Engineer: The target is an ArnR1-like winged helix-turn-helix domain-containing protein from Erwiniaceae, possibly just one domain of it: MKLAQKHYRLLSIIKERGSVPSSVKPVVRKELSDMGLVEFHLGEEWMREKERYKLTPWGRKILDEYDLCLAENAFKSTCQGKSKSSKS

The starting binder is a nanobody, numbered sequentially along its chain: EVQLVESGGGLVQPGGSLRLSCAASGRTFGIDFMGWFRQAPGKGRELVASIDAGSGSTYYPDSVEGRFTISRDNAKRMVYLQMNSLRAEDTAVYYCAAQEIRLGQIEGLYWGQGTQVTVSS

The two are predicted to dock like this:
């Protein structure tokens, strides 16, 4: 399966916030989990019950490479989930 | 192509130990991570141990930290999972997995057939 912009966006949100927005379809979260890119935990006892997420090393490497690819190749179409460059 | 074959699963009592083995064959260069996943009935698949193929760095989620240890033998193309202090909630099918990453994409994701681990008195 190929990762799309929605997957990279969700990886970024999880890295920054540890949560999945309600607007994200459950299938996207499941796809990331099934590929081993994110992990789920129940919240701590002192927290209101909440689903918490963080990136695995596999997900972190994916996101870091994508971000680096965008930084180095902003005008190329080689990065998955990239926005189309206005120059092409 | 990478082929992965697990062994070592079985029935064990709570507090017991098992060692899982994963034999890798085929094209194994270019792999970025190897790891163990588990999936209990009605649950999603979760990573329980990972090793970076280059650096040898390991990772464990909190649920198994201190109880599970991943290791490898590169000469034999083997990856192992030592599971100690097993609990009923560790009951699952355990999968060996390997992942290739290129430019932020999954170039390859390879799974073994799975081996059943059952922790029950």
């Amino acid at each position: 399966m190929k990762l799309a912009q929605k997957h990279y966006r969700l990886l970024s949100i999880i890295k920054e916030r540890g949560s999945v927005p309600s607007s994200v379809k459950p299938v996207v979260r499941k796809e990331l989990s099934d590929m081993g890119l994110v992990e789920f935990h129940l919240g701590e006892e002192w927290m209101r019950e909440k689903e918490r997420y963080k990136l695995t090393p596999w997900g972190r490497k994916i996101l870091d490479e994508y971000d680096l690819c965008l930084a180095e190749n902003a005008f190329k179409s080689t990065c998955q989930g990239k926005s189309k460059s206005s120059k092409s | 192509e990478v082929q992965l074959v697990e062994s070592g699963g079985g029935l064990v009592q709570p507090g017991g130990s098992l060692r899982l083995s994963c034999a890798a064959s085929g094209r194994t260069f270019g792999i970025d991570f190897m790891g163990w996943f588990r999936q209990a009935p009605g649950k999603g698949r979760e990573l329980v141990a990972s090793i970076d193929a280059g650096s040898g760095s390991t990772y464990y989620p909190d649920s198994v930290e201190g109880r599970f240890t991943i290791s490898r033998d590169n000469a034999k193309r083997m990856v192992y999972l030592q599971m100690n202090s097993l609990r009923a909630e560790d009951t699952a099918v355990y999968y060996c997995a390997a992942q290739e990453i290129r430019l932020g994409q999954i170039e390859g994701l390879y799974w073994g057939q799975g081996t059943q681990v059952t922790v029950s008195s």

Where does it sit?

Analyst: On a mostly helical surface. Its framework and CDR loops surround target Trp58, while CDR3 extends to target Met35, Tyr8 and Glu65. These structures and binding effects are all computed, and would need experiments to confirm them.

Engineer: Is the A97W, L109A variant likely to gain or lose affinity?

Analyst: Likely to lose a great deal. Binder Ala97 grazes target Trp58, and binder Leu109 rests against target Met35. The variant cannot be placed reliably, so crowding at one position and lost packing at the other are only inferences.

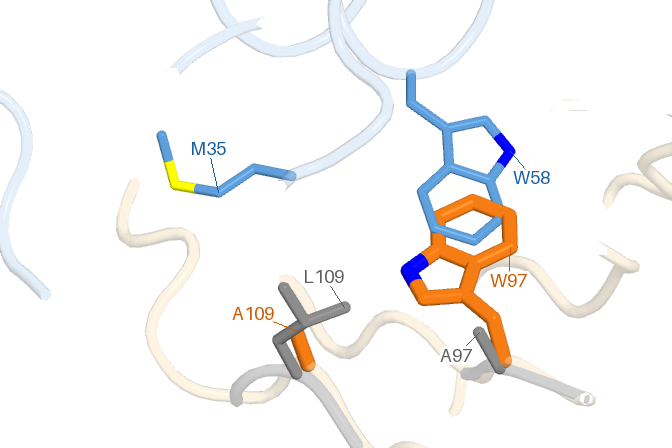
A97W and L109A on the earlier pose, with old side chains gray, new ones orange, and target Met35 and Trp58 blue. Dashes in these pictures mark polar contacts in a single prediction; only those that persist from model to model count as bonds in the text.

Engineer: Does the S55K, Q99I variant bind more tightly than the start?

Analyst: Yes, it is predicted to bind far more tightly, and becomes the current lead. Binder position 99 still touches target Trp58, but nonpolar isoleucine plausibly suits that ring better than glutamine. Binder Ile106 also gains target Ile62. Position 55 makes no lasting contact either way, though neither mutation is tested alone.

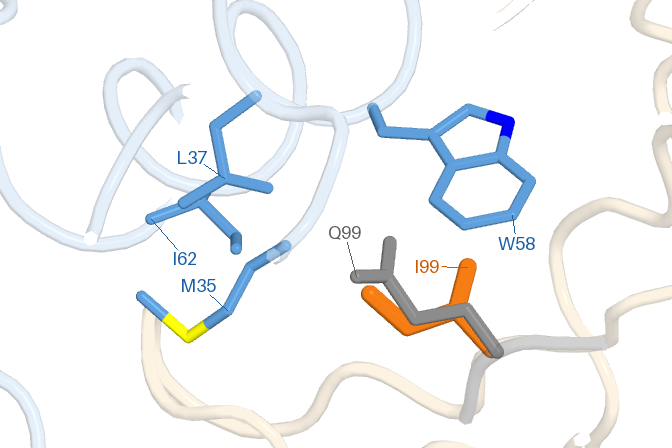
Q99I with target Met35, Leu37, Trp58 and Ile62.

Engineer: Is it a worse binder after I106Y and L109V?

Analyst: Yes, far worse in the prediction, with no dependable placement. Both original side chains touch target Met35, and binder Ile106 also meets target Ile62. Tyrosine may be too bulky there, or valine too short.

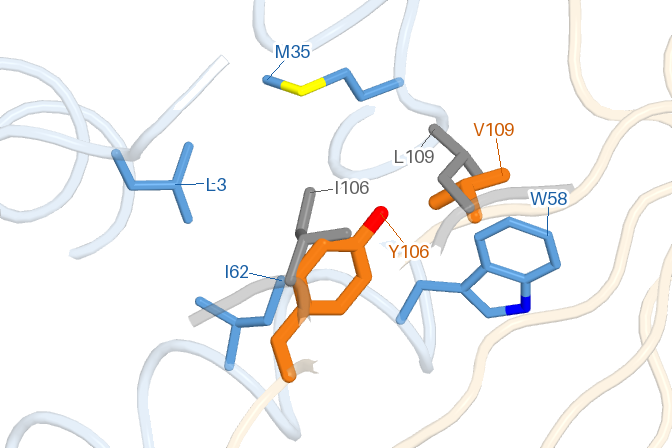
I106Y and L109V on the earlier pose, near target Met35 and Ile62.

Engineer: What's the verdict on Y59W, G104M and L109F?

Analyst: Favorable: stronger predicted binding, so all three join the current lead. Binder Met104 keeps glycine's backbone hydrogen bonds to target Tyr8 and Glu65, and adds packing against both, plus target Tyr66, Cys69, Cys79 and Gln80. Binder Trp59 gives up a hydrogen bond to target Glu39 but reaches target Thr56. Binder Phe109 adds target Trp58, and binder Asp62 gains a salt bridge to target Lys54. Burying more surface probably helps, though the credit cannot be divided.

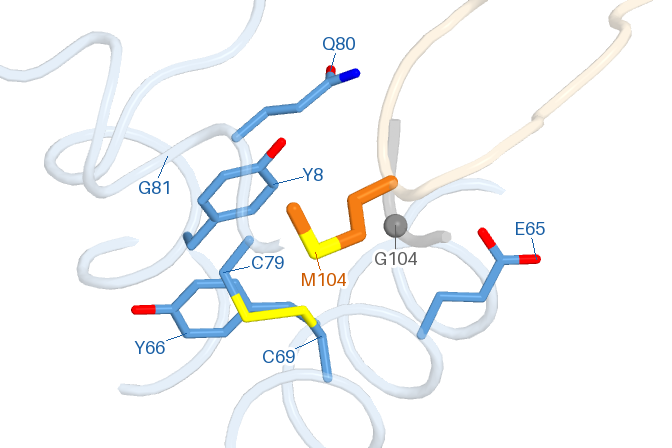
G104M among target Tyr8, Glu65, Tyr66, Cys69, Cys79 and Gln80.

Engineer: Should G35M with W59N raise or lower affinity?

Analyst: It is expected to lower it sharply. The binder's new methionine meets target Trp58, but binder Ser50 loses its hydrogen bond to that ring, and framework contacts thin. Binder Asn59 keeps target Pro57 while losing Glu39 and Thr56.

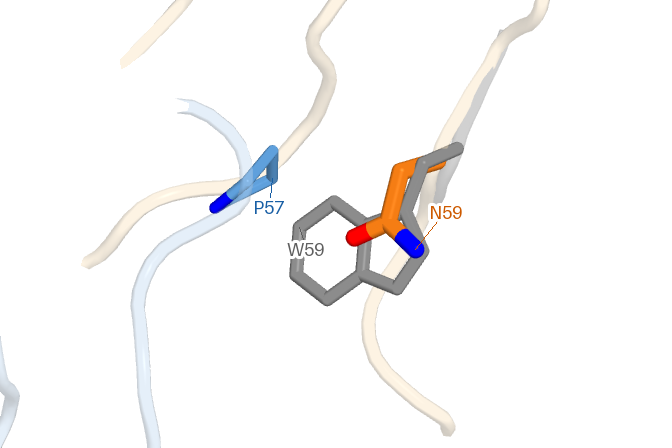
W59N beside target Pro57, with the old binder overlaid on the new pose.

Engineer: Do S50V, M104I and F109L tighten binding?

Analyst: No, predicted binding is much weaker, and the pose is uncertain. Valine cannot make binder Ser50's hydrogen bond to target Trp58, and the other mutations may disturb packing.

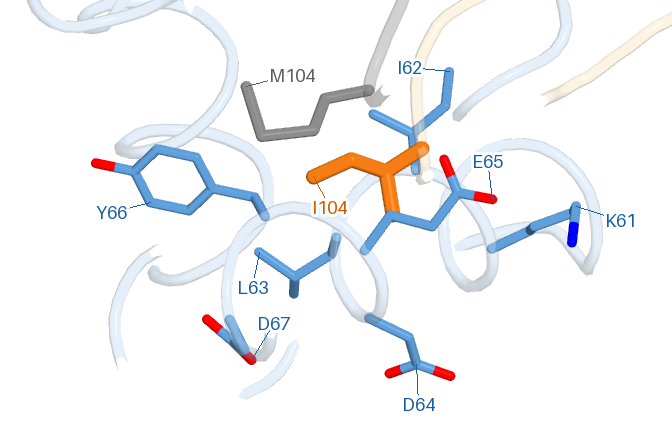
M104I on the earlier pose, near target Glu65 and Tyr66.

Engineer: Is the I101A, I106M variant worse than the current lead?

Analyst: Yes, it is modelled as far worse. Binder Ala101 touches target Glu65 instead of Lys61 and Ile62, while binder Met106 leaves Ile62 and reaches the target's N-terminus. The nanobody shifts, suggesting that one or both isoleucines hold it in register.

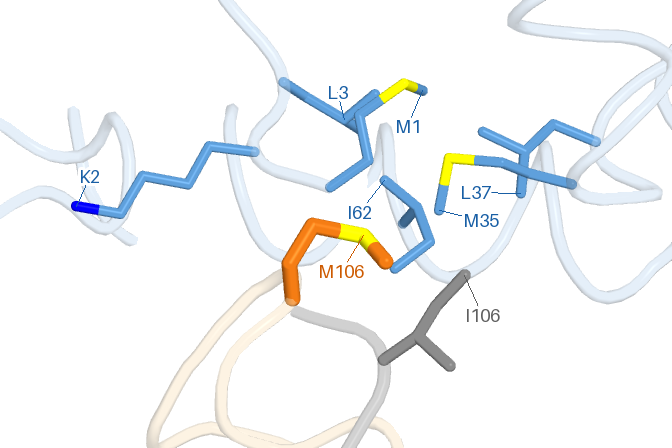
I106M with target Met1, Lys2, Leu3, Met35 and Ile62.

Engineer: How do you judge S50N with M104R?

Analyst: Unfavorable: much weaker computed binding. Binder Asn50 still hydrogen-bonds to target Trp58. Binder Arg104 finds a salt bridge to target Glu72, but loses the backbone hydrogen bonds and much of methionine's packing as the nanobody moves. Salt bridges to target Lys54 and Lys61 also disappear.

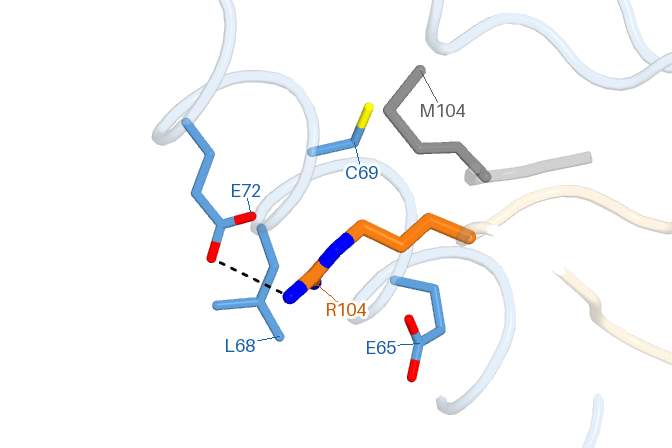
M104R near target Glu65, Cys69 and Glu72, with the old binder overlaid on the new pose.

Engineer: Would F33G, M34I and G35F gain or lose affinity?

Analyst: Likely lose it. Binder Phe35 reaches target Gly36 and Trp58, but removing binder Phe33 uncovers target Pro57 and Lys61, and the framework loses its hold on Trp58. Binder position 34 has little contact either way. The relocated ring seems a poor substitute.

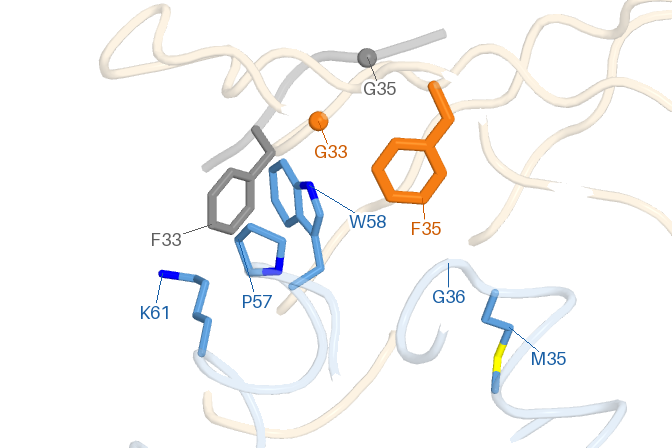
F33G and G35F with target Gly36, Pro57, Trp58 and Lys61.

Engineer: Does the W59H, R102Y, M104Y variant bind more tightly?

Analyst: No, it is predicted to be weaker. Binder His59 hydrogen-bonds to target Glu39 but loses target Thr56, and binder Tyr102 stays peripheral. Binder Tyr104 keeps methionine's contacts and adds a hydrogen bond to the backbone of target Cys79, so the contacts do not clearly explain the decline.

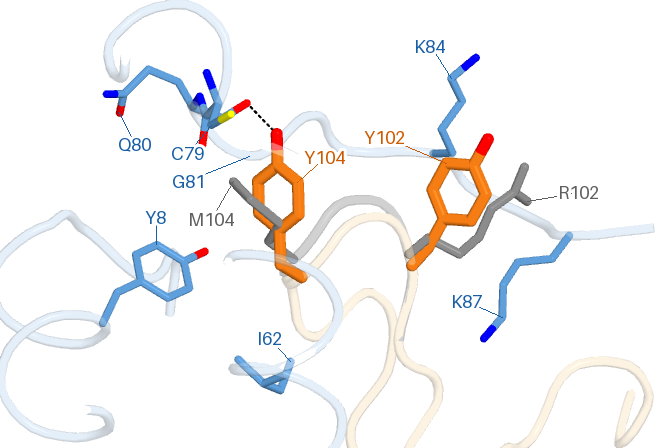
M104Y and R102Y with target Tyr8, Cys79, Gln80 and Lys84.

Engineer: Is binding worse after W59Y, M104G and I106L?

Analyst: Yes, it is computed to be worse. Binder Leu106 keeps isoleucine's partners, and binder Tyr59 regains the hydrogen bond to target Glu39. Binder Gly104 retains only its backbone bonds, making lost side-chain packing a plausible cause.

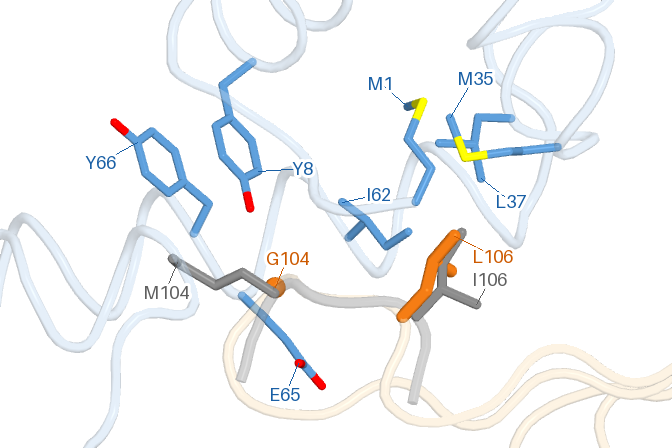
M104G and I106L with target Tyr8, Met35, Ile62 and Glu65.

Engineer: What's the verdict on F33Y, S50L and I99F?

Analyst: Strongly unfavorable for predicted binding, with no trustworthy pose. All three binder positions touch target Trp58 in the current lead, so enlarging them together may overcrowd it.

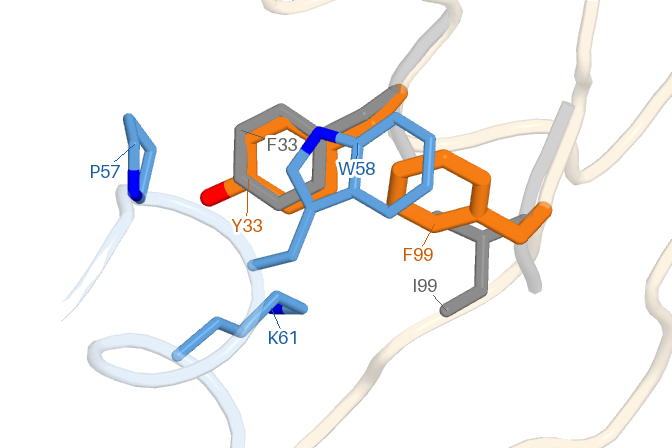
F33Y and I99F on the earlier pose, near target Pro57, Trp58 and Lys61.

Engineer: Is affinity likely to rise or fall with M104L and I106Y?

Analyst: Likely to fall. The nanobody repositions, and its Leu104 touches only target Ile62, without the backbone hydrogen bonds. Binder Tyr106 leaves target Met35 and Ile62, perhaps because its ring does not fit there.

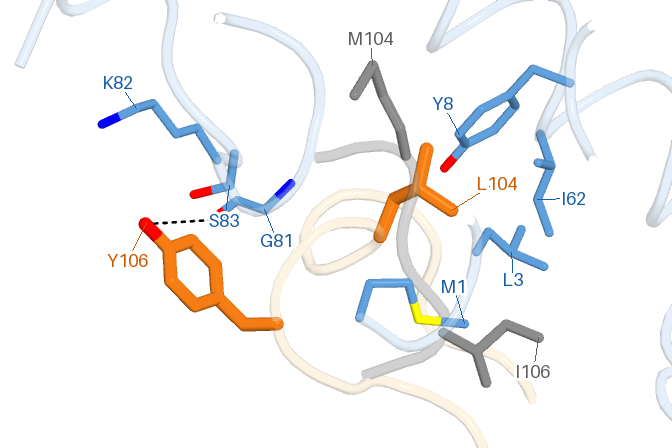
M104L and I106Y with target Met1, Tyr8, Ile62 and Gly81.

Engineer: Do W59K, L103D and Q105H give tighter binding?

Analyst: No, far weaker binding is expected, and no clear pose emerges. Binder Leu103 only brushes target Glu65, but aspartate could repel it. Binder Gln105's hydrogen bonds to target Tyr8 and the Leu3 backbone are also at risk, as is binder Trp59's packing.

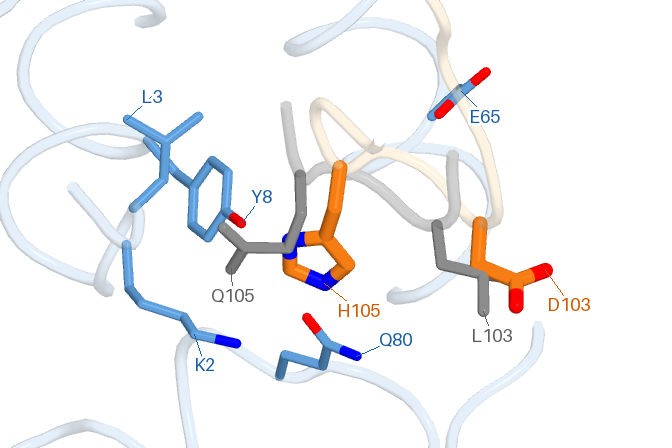
Q105H and L103D on the earlier pose, near target Leu3, Tyr8 and Glu65.

Engineer: Is the nanobody a worse binder with S50V and A97V?

Analyst: Yes, it is predicted to bind worse. Both valines lie against target Trp58, but binder Ser50's hydrogen bond is gone. Extra nonpolar contact apparently does not replace a polar partner for the indole nitrogen.

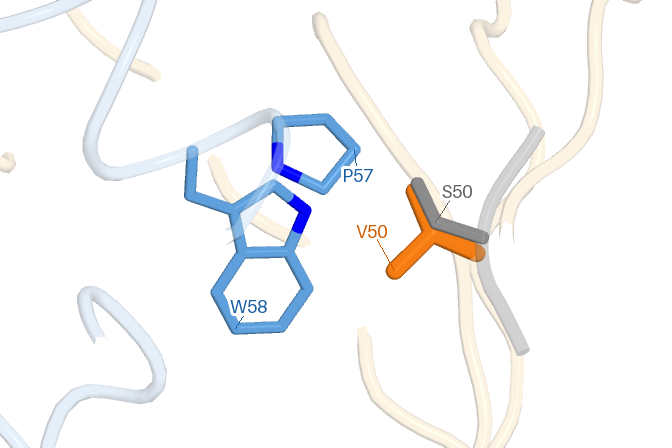
S50V beside target Pro57 and Trp58.

Engineer: How do D32L, W59R and F109L fare?

Analyst: Unfavorably: modelled binding is much weaker, and the placement is unreliable. Leucine cannot keep binder Asp32's salt bridge to target Lys61, and the other mutations remove aromatic surfaces. Any of these could contribute.

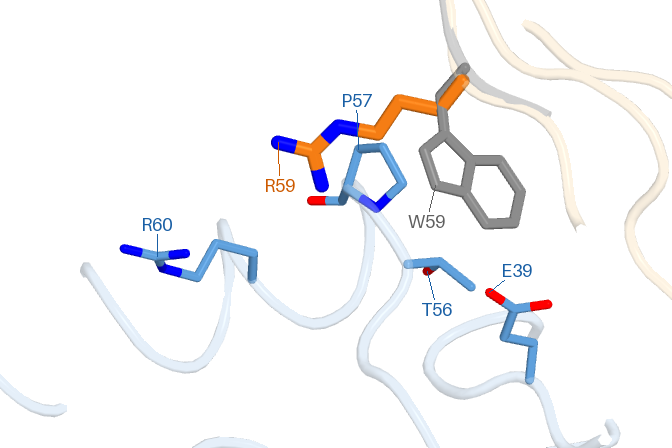
W59R on the earlier pose, near target Glu39, Thr56, Pro57 and Arg60.

Engineer: Would G35I with Q105Y gain or lose affinity?

Analyst: Likely lose heavily. The variant has no well-defined pose, but binder Ile35 might crowd target Trp58, and tyrosine may not reproduce binder Gln105's hydrogen bonds.

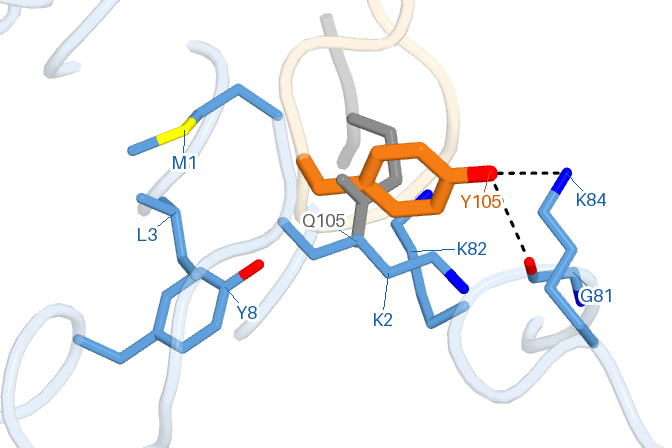
Q105Y with target Lys2, Leu3 and Tyr8.

Engineer: Does F33E with I106M bind more tightly than the current lead?

Analyst: No, predicted binding is weaker. Binder Glu33 and Asp52 form salt bridges to target Lys61, but binder Asp32 and Asp62 lose their own bridges. Glu33 also misses target Pro57, and binder Met106 has no stable partner. The new charge pairs seem not to repay those losses.

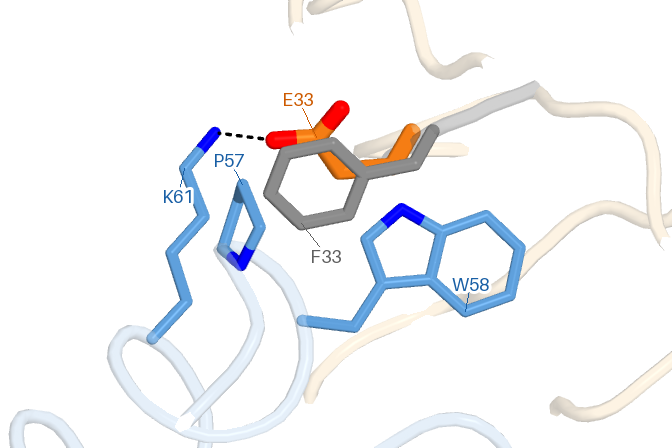
F33E with target Pro57, Trp58 and Lys61.

Engineer: Which design comes out best overall?

Analyst: The one carrying S55K, Y59W, Q99I, G104M and L109F. It is predicted to bind far better than the start, with moderate confidence in its interface: EVQLVESGGGLVQPGGSLRLSCAASGRTFGIDFMGWFRQAPGKGRELVASIDAGKGSTWYPDSVEGRFTISRDNAKRMVYLQMNSLRAEDTAVYYCAAIEIRLMQIEGFYWGQGTQVTVSS

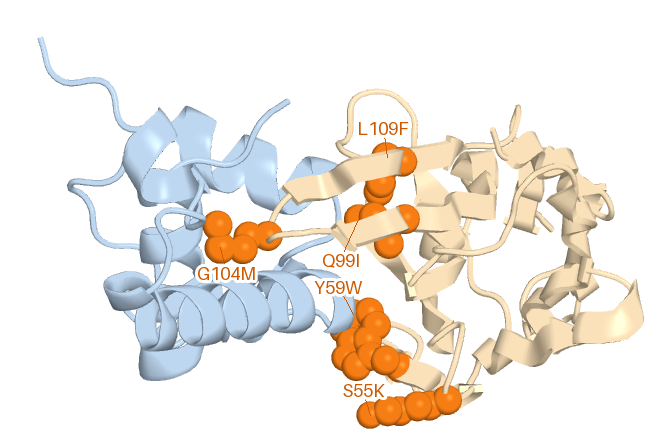
The final complex, with the target pale blue, the binder pale orange and the mutated side chains as orange spheres.

Engineer: What does this target want from a binder?

Analyst: The predictions favor a snug nonpolar enclosure for target Trp58, built from binder Phe33, Phe37, Leu47, Ile99 and Phe109, with small Ser50 supplying a hydrogen bond. Nearby, they favor the broad ring of binder Trp59 over target Thr56 and Pro57, and isoleucines at binder positions 101 and 106 against target Ile62.

At binder position 104, they favor flexible methionine, which adds packing while preserving the backbone bonds to target Tyr8 and Glu65. Binder Gln105 supplies further hydrogen bonds, and binder Asp32 and Asp62 pair with target Lys61 and Lys54, respectively.

They disfavor added bulk at binder positions 35, 50 and 97, tyrosine or methionine at 106, and new salt bridges that cost existing packing. Because every variant combines mutations, each of these single-position preferences remains an inference.